Researcher: A lysine on one of the target's helices forms a salt bridge with our nanobody, beside a largely hydrophobic patch. The target is an Acinetobacter JAB domain-containing protein: MSCTEDNFIHQKLFEIRAKELPKETGGVILGYIDQKLKSIYIVDVCEAPHDSIATPTTFIRGSEGLSDYIDLCREKTAHIVRYIGDWHSHPDHVSTSPSALDEVLLTDLQNKIDDPDDPVLMAIINSNKVSFYL

The starting nanobody, numbered sequentially like the target, is: DVQLQESGGGSVQAGGSLTLSCTASGLTDRNNAMGWYRQAPGKERELIATILSDGTSAYKDSVQGRFIITRDNTGDNTKSTVTLQMNRLKPEDTAVYYCNTFIFRNGRDTWGQGTRVTVSS

Backbone model:
Amino acid sequence: MSCTEDNFIHQKLFEIRAKELPKETGGVILGYIDQKLKSIYIVDVCEAPHDSIATPTTFIRGSEGLSDYIDLCREKTAHIVRYIGDWHSHPDHVSTSPSALDEVLLTDLQNKIDDPDDPVLMAIINSNKVSFYL
Amino acid sequence: DVQLQESGGGSVQAGGSLTLSCTASGLTDRNNAMGWYRQAPGKERELIATILSDGTSAYKDSVQGRFIITRDNTGDNTKSTVTLQMNRLKPEDTAVYYCNTFIFRNGRDTWGQGTRVTVSS
């Protein structure tokens, strides 16, 4: 499964991260999935909801305001674009490898997906790299 | 700023065909949806067809199989032209048709001025 994203997605991720340092941050990823081509297309990433819990080593994403934005994107695209996963940041000098907590989070996200053939994307960023996990 | 230029429309008898065209300029990335809404007299504006920059498209049930949306982008993705081929038109398709561009990055719409389509019995 390959991921495709515009350069603005990378720019937006790094800008959001820089604003929140030294704390981790994160949000949802919106896009769509082409199962025949085994491709994931990312159209937007969101900032952390205000009810999120963030420290320099931990990010737990809240949910405030997310449903409204996700619904708008679905309505404007006749349900092509949807929630496809989460992203979060790591501090400077920490790799984009998932922590044990990140692996538990990915499993939890996978368990919430109604269609077991749909992948759930996790993106992890640090100061200069974005890594994607399924 | 995104600007839309619409063309096409007019009057046709039931069973006929019409083609609408819309060119968006001032786009800054490929992360947008373009498409058509329509508004019949006394009714709310409804989305009838949408298309993403890669050609992925979807239709409202009432037009599925009759309308075909296509999209052509410039290589730098600053302009896009979408075309709506409307076939087997029915009197209930009579409406003002609005081109729309929705930019995911900021959640903003841009709307065309509207193009009247009249389908007579």

Modeller: That lysine is the target's K76. Every structure and outcome here comes from computation, with nothing measured at the bench. Each mutant is compared with the parent, the best design so far.

Researcher: Take R30N with S57T. The binder's R30 in CDR1 grazes target D6, and its S57 in CDR2 grazes target I80.

Modeller: The predicted effect is negative. N30 hydrogen-bonds to D6, and T57 remains marginal. Losing a positive charge near an aspartate may outweigh the new bond, though the mutations aren't separated.

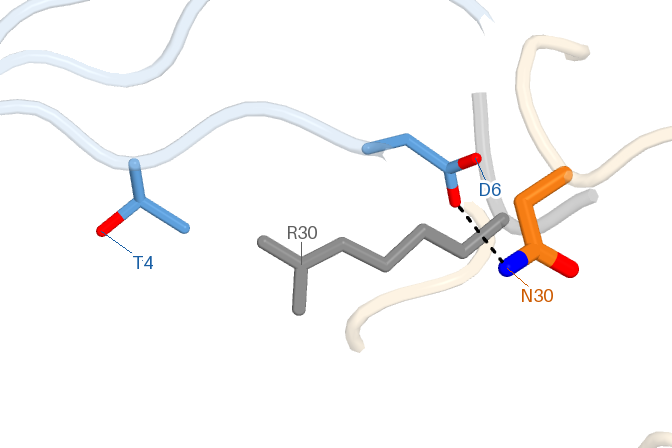
R30N near target T4 and D6, with the old side chain gray, the new one orange and target residues blue. These views use one predicted model apiece and draw its polar contacts as dashes; a bond that most other predictions lack is treated as absent in the text.

Researcher: What about D29M and R105K? Binder D29 in CDR1 and R105 in CDR3 both rest against target F8.

Modeller: Here the predicted effect is strongly negative. The mutant has no reliable placement on the target, so there are no contacts to explain why.

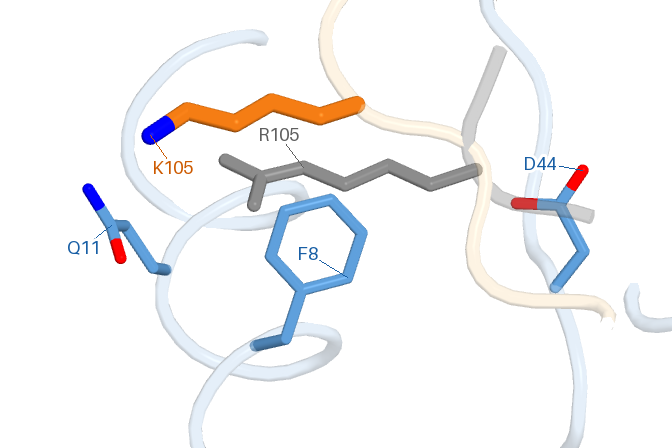
R105K with target F8, Q11 and D44.

Researcher: Suppose S57T comes with D109G. Binder S57 brushes target I80, while D109 in CDR3 makes the salt bridge to K76.

Modeller: The predicted effect is strongly negative, and the complex is too uncertain to read. Glycine cannot pair with lysine and may loosen the loop. Since the earlier S57T mutant still docks, D109G is the likelier cause.

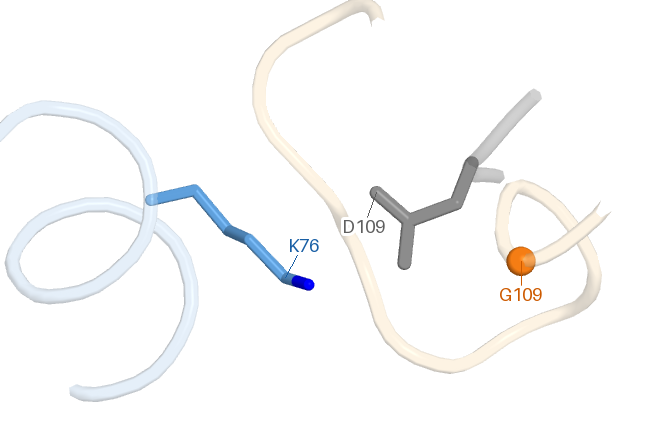
D109G with target K76, the mutant laid onto the parent's pose.

Researcher: And T56M with R105S? Binder T56 in CDR2 packs against target Y32 and I80, and R105 against target F8.

Modeller: The predicted effect is positive, and this becomes the parent. M56 keeps both partners, while S105 lightly touches target K12 and D44. Flexible methionine may suit that hydrophobic surface, and serine may help by removing a bulky positive group near K12. Either could be responsible.

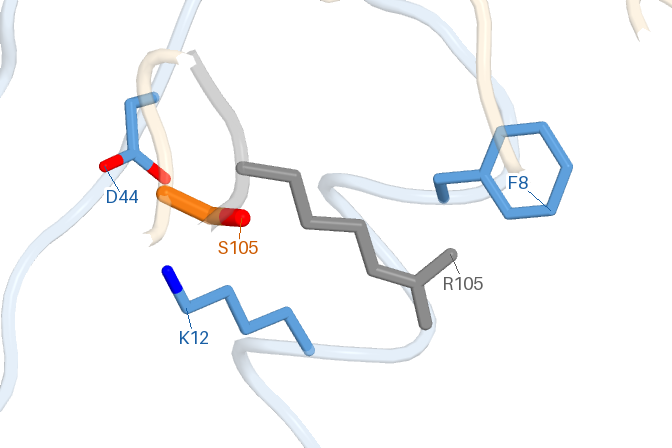
R105S with target F8, K12 and D44.

Researcher: Consider L52Y and G107Y. Binder L52 in CDR2 lies against target Y32, T77 and V81, and G107 in CDR3 just reaches target L72.

Modeller: This pair has a strongly negative predicted effect. Y52 moves to target V43. Y107 hydrogen-bonds to target K12 and D44 and packs against D44, Y69 and C73. But binder F104 loses its backbone hydrogen bond to Y69, F102 leaves C73, and D29 leaves target F8. The rings probably win their contacts by displacing the loops.

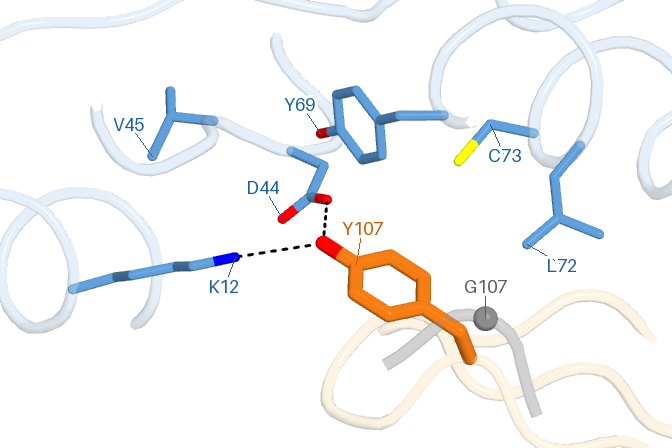
G107Y with target K12, D44, V45, Y69, L72 and C73.

Researcher: How do D29L and M56L fare? Binder D29 contacts target F8, and M56 contacts target Y32 and I80.

Modeller: Their predicted effect is strongly negative. L56 keeps the same partners, but L29 only skims F8. Binder R30 loses the salt bridge it makes with target D6 in the parent, and F104 loses its backbone bond to target Y69. That suggests a shift reaching beyond the mutated positions.

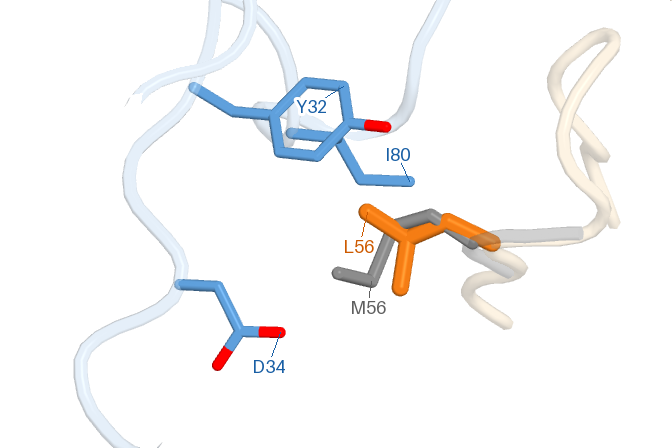
M56L with target Y32, D34 and I80.

Researcher: What of T50F with F102W? Binder T50 in CDR2 sits against target T77, and F102 in CDR3 against target L72, C73 and K76.

Modeller: The predicted effect is strongly negative, with no dependable binding geometry. Both side chains grow where they already meet the target's helix, so crowding is plausible.

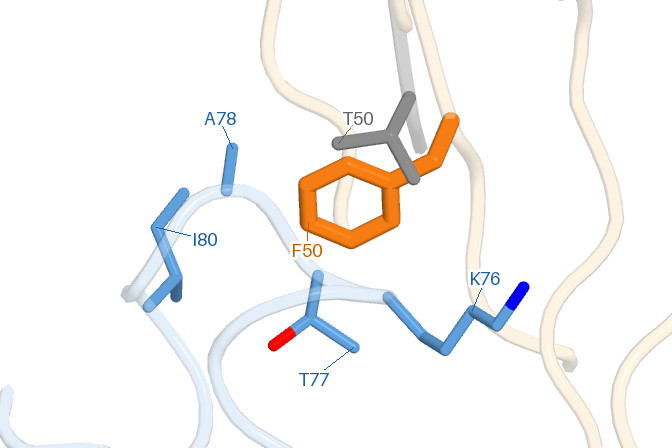
T50F with target K76, T77, A78 and I80.

Researcher: Take F104Y and S105R. Binder F104 in CDR3 packs against target V43, D44, C73, T77 and V81, and its backbone hydrogen-bonds to Y69. Binder S105 grazes target K12 and D44.

Modeller: A strongly negative effect is predicted, and the nanobody docks differently. Y104 meets target R61, L105 and L109. R105 forms a salt bridge with target D114 but lies near the like charge of K112. The starting design holds the original site with R105, so I suspect the tyrosine's hydroxyl suits that mostly nonpolar spot poorly.

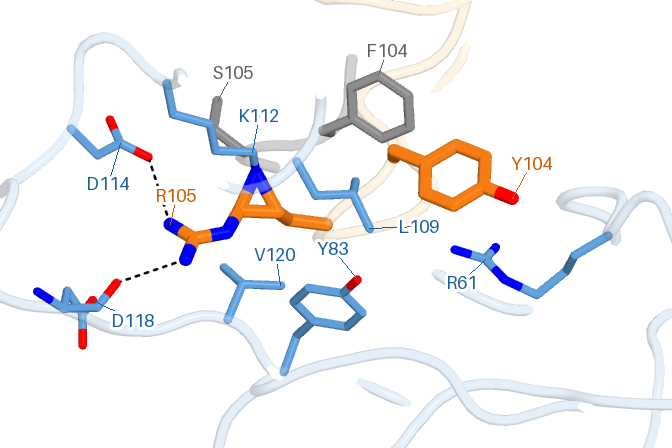
F104Y and S105R with target R61, Y83, L109, K112, D114, D118 and V120, the parent laid onto the mutant's pose.

Researcher: And D54N with M56T? In CDR2, binder D54 hydrogen-bonds to target Y32, and M56 lies against Y32 and target I80.

Modeller: The predicted effect is negative. N54 keeps the hydrogen bond and adds packing against Y32, while T56 retains methionine's partners. Threonine may offer a poorer hydrophobic surface, but the contacts don't explain the drop.

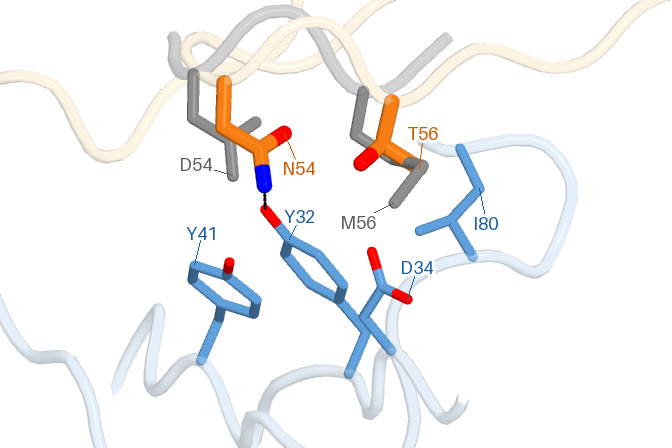
M56T and D54N with target Y32, D34, Y41 and I80.

Researcher: What happens with T50N and F104Q? Binder T50 touches target T77, and F104 occupies the patch around target V43, C73 and V81.

Modeller: The predicted effect is strongly negative, and the binder relocates. N50 meets target I60, while Q104 touches target L109 and bonds to R61 through its backbone. As with tyrosine, a polar group at 104 may disfavor the original site, although T50N could contribute.

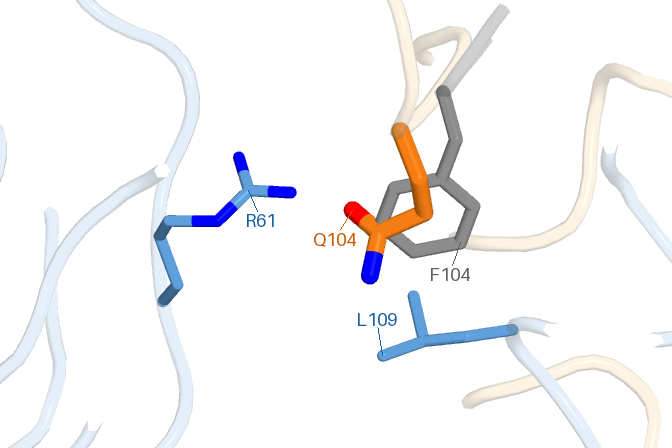
F104Q with target R61 and L109, the parent laid onto the mutant's pose.

Researcher: Consider R30N with F102S. Binder R30 has its salt bridge with target D6, and F102 covers target L72, C73 and K76.

Modeller: For these, the predicted effect is strongly negative, and no trustworthy complex emerges. The earlier R30N mutant still docks, which points toward F102S. Serine would leave that nonpolar stretch of helix uncovered.

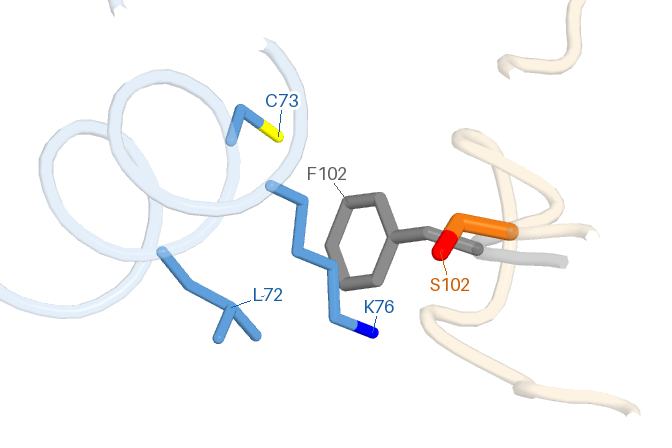
F102S with target L72, C73 and K76.

Researcher: How about D29W and D54M? Binder D29 rests on target F8, and D54 hydrogen-bonds to target Y32.

Modeller: The predicted effect is about neutral, so the parent stays. W29 spreads across target D6, N7 and F8, while M54 trades the hydrogen bond for packing against target Y41. Binder R30 gains a backbone bond to D6, and L52 and M56 reach target I80 and D34 respectively. Gains and losses may cancel, or these edge contacts may matter little.

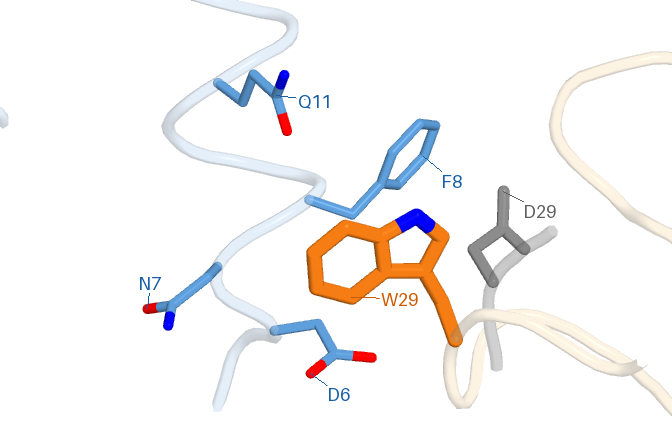
D29W with target D6, N7, F8 and Q11.

Researcher: Take S105K and G107N. Binder S105 brushes target K12 and D44, and G107 brushes target L72.

Modeller: These have a negative predicted effect. K105 packs against target F8, and N107 against target Y69 and L72. CDR2 also gains contacts, but binder R30 loses its salt bridge to target D6. That loss, or a positive charge returning near K12, may outweigh the extra packing.

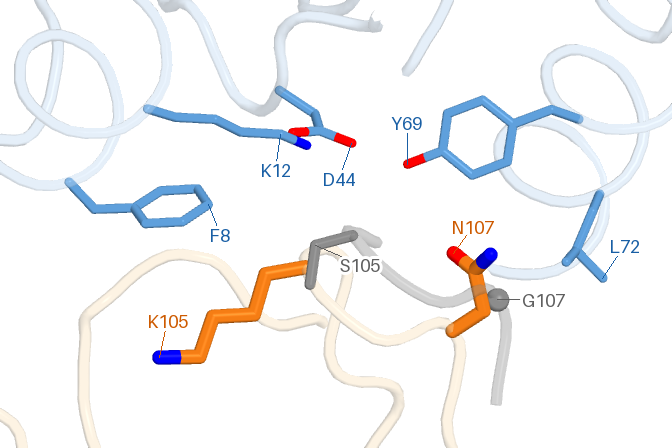
S105K and G107N with target F8, K12, D44, Y69 and L72.

Researcher: What about D54N with F104I? Binder D54 hydrogen-bonds to target Y32. Binder F104 packs against target V43, D44, C73, T77 and V81, with its backbone bonded to Y69.

Modeller: The predicted effect is positive, making this the new parent. N54 and I104 keep those hydrogen bonds, though I104 lacks the ring's packing. Binder R30 replaces D29 against target F8, and L52 shifts from target Y32 to I80. A smaller nonpolar residue at 104 may let the loops settle better, but the contacts don't clearly explain the gain, and neither mutation is isolated.

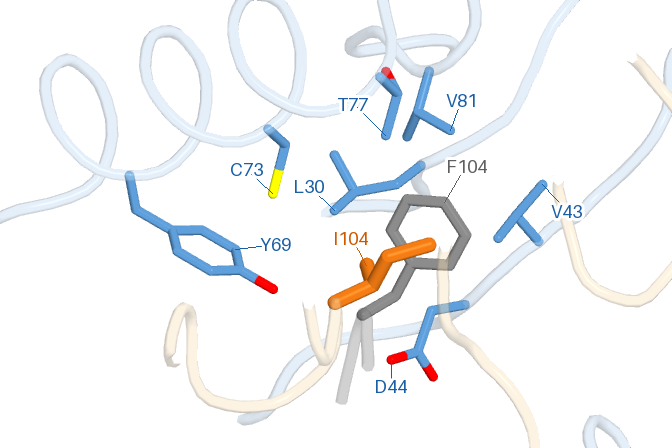
F104I with target L30, V43, D44, Y69, C73, T77 and V81.

Researcher: And M56V with D109E? Binder M56 lies against target Y32 and I80, and D109 both packs against target K76 and forms a salt bridge with it.

Modeller: The predicted effect is negligible, and the parent stands. V56 and E109 preserve those contacts. Methionine's length seems dispensable here, and either acid can apparently reach the lysine.

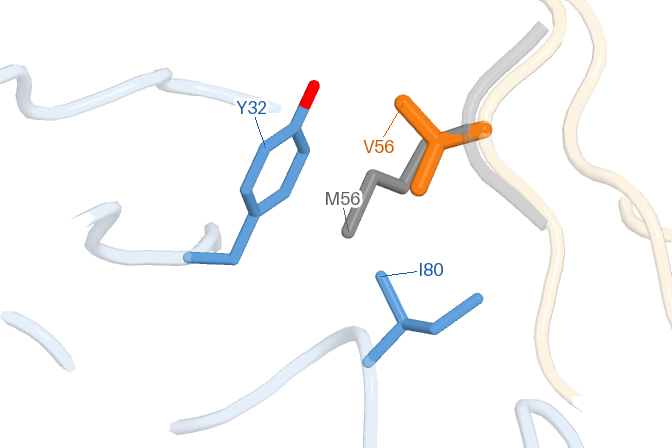
M56V with target Y32 and I80.

Researcher: How do G107S and D109E fare? Binder G107 skims target Y69 and L72, while D109 pairs with target K76.

Modeller: Essentially no effect is predicted, so neither is kept. S107 stays in light contact, and E109 maintains the salt bridge. Serine is probably small enough to leave the loop undisturbed.

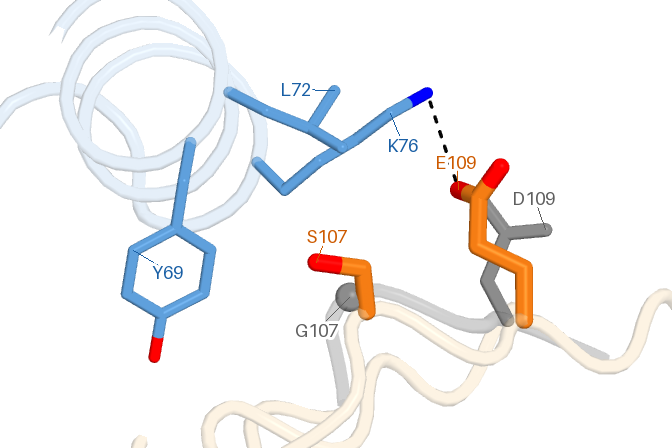
D109E and G107S with target Y69, L72 and K76.

Researcher: Which design comes out best overall?

Modeller: The one carrying D54N, T56M, F104I and R105S. Its modelled interface is confident, and its predicted binding is much better than the starting design's. Its sequence is: DVQLQESGGGSVQAGGSLTLSCTASGLTDRNNAMGWYRQAPGKERELIATILSNGMSAYKDSVQGRFIITRDNTGDNTKSTVTLQMNRLKPEDTAVYYCNTFIISNGRDTWGQGTRVTVSS

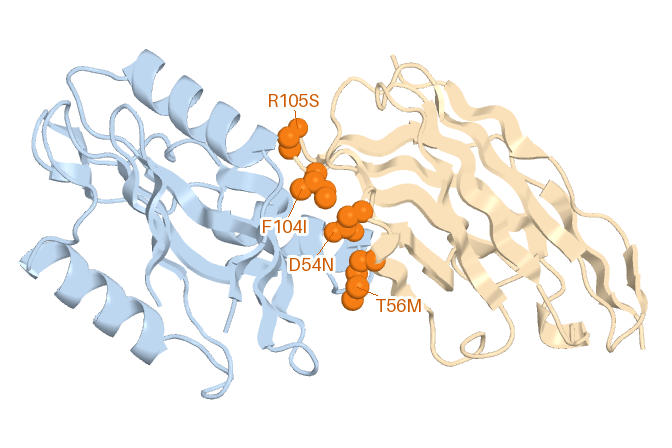
The final complex, with the target pale blue, the binder pale orange and side chains that differ from the start as orange spheres.

Researcher: So what does this target want from a binder?

Modeller: The predictions favor an acid at binder 109, aspartate or glutamate, facing target K76, and phenylalanine at 102 over target L72 and C73. At 104 they favor a nonpolar residue such as isoleucine, with its backbone bonded to target Y69. Small residues appear to suit 105 and 107.

In CDR2, the favored arrangement is binder T50, L52 and A58 along target T77 to V81, with framework L47 against target A78. Methionine or valine at 56 covers target Y32 and I80, and asparagine at 54 hydrogen-bonds to Y32. In CDR1, binder R30 pairs with target D6, and N31 bonds to the backbone of target V43.

The predictions argue against losing the charge at 30 or 109, polar groups at 102 or 104, and larger rings at 50, 52, 102 or 107. Those warnings all rest on paired mutations, so individual blame is inferred. Across these mutants, preserving the arrangement of the loops seems to matter more than adding contacts.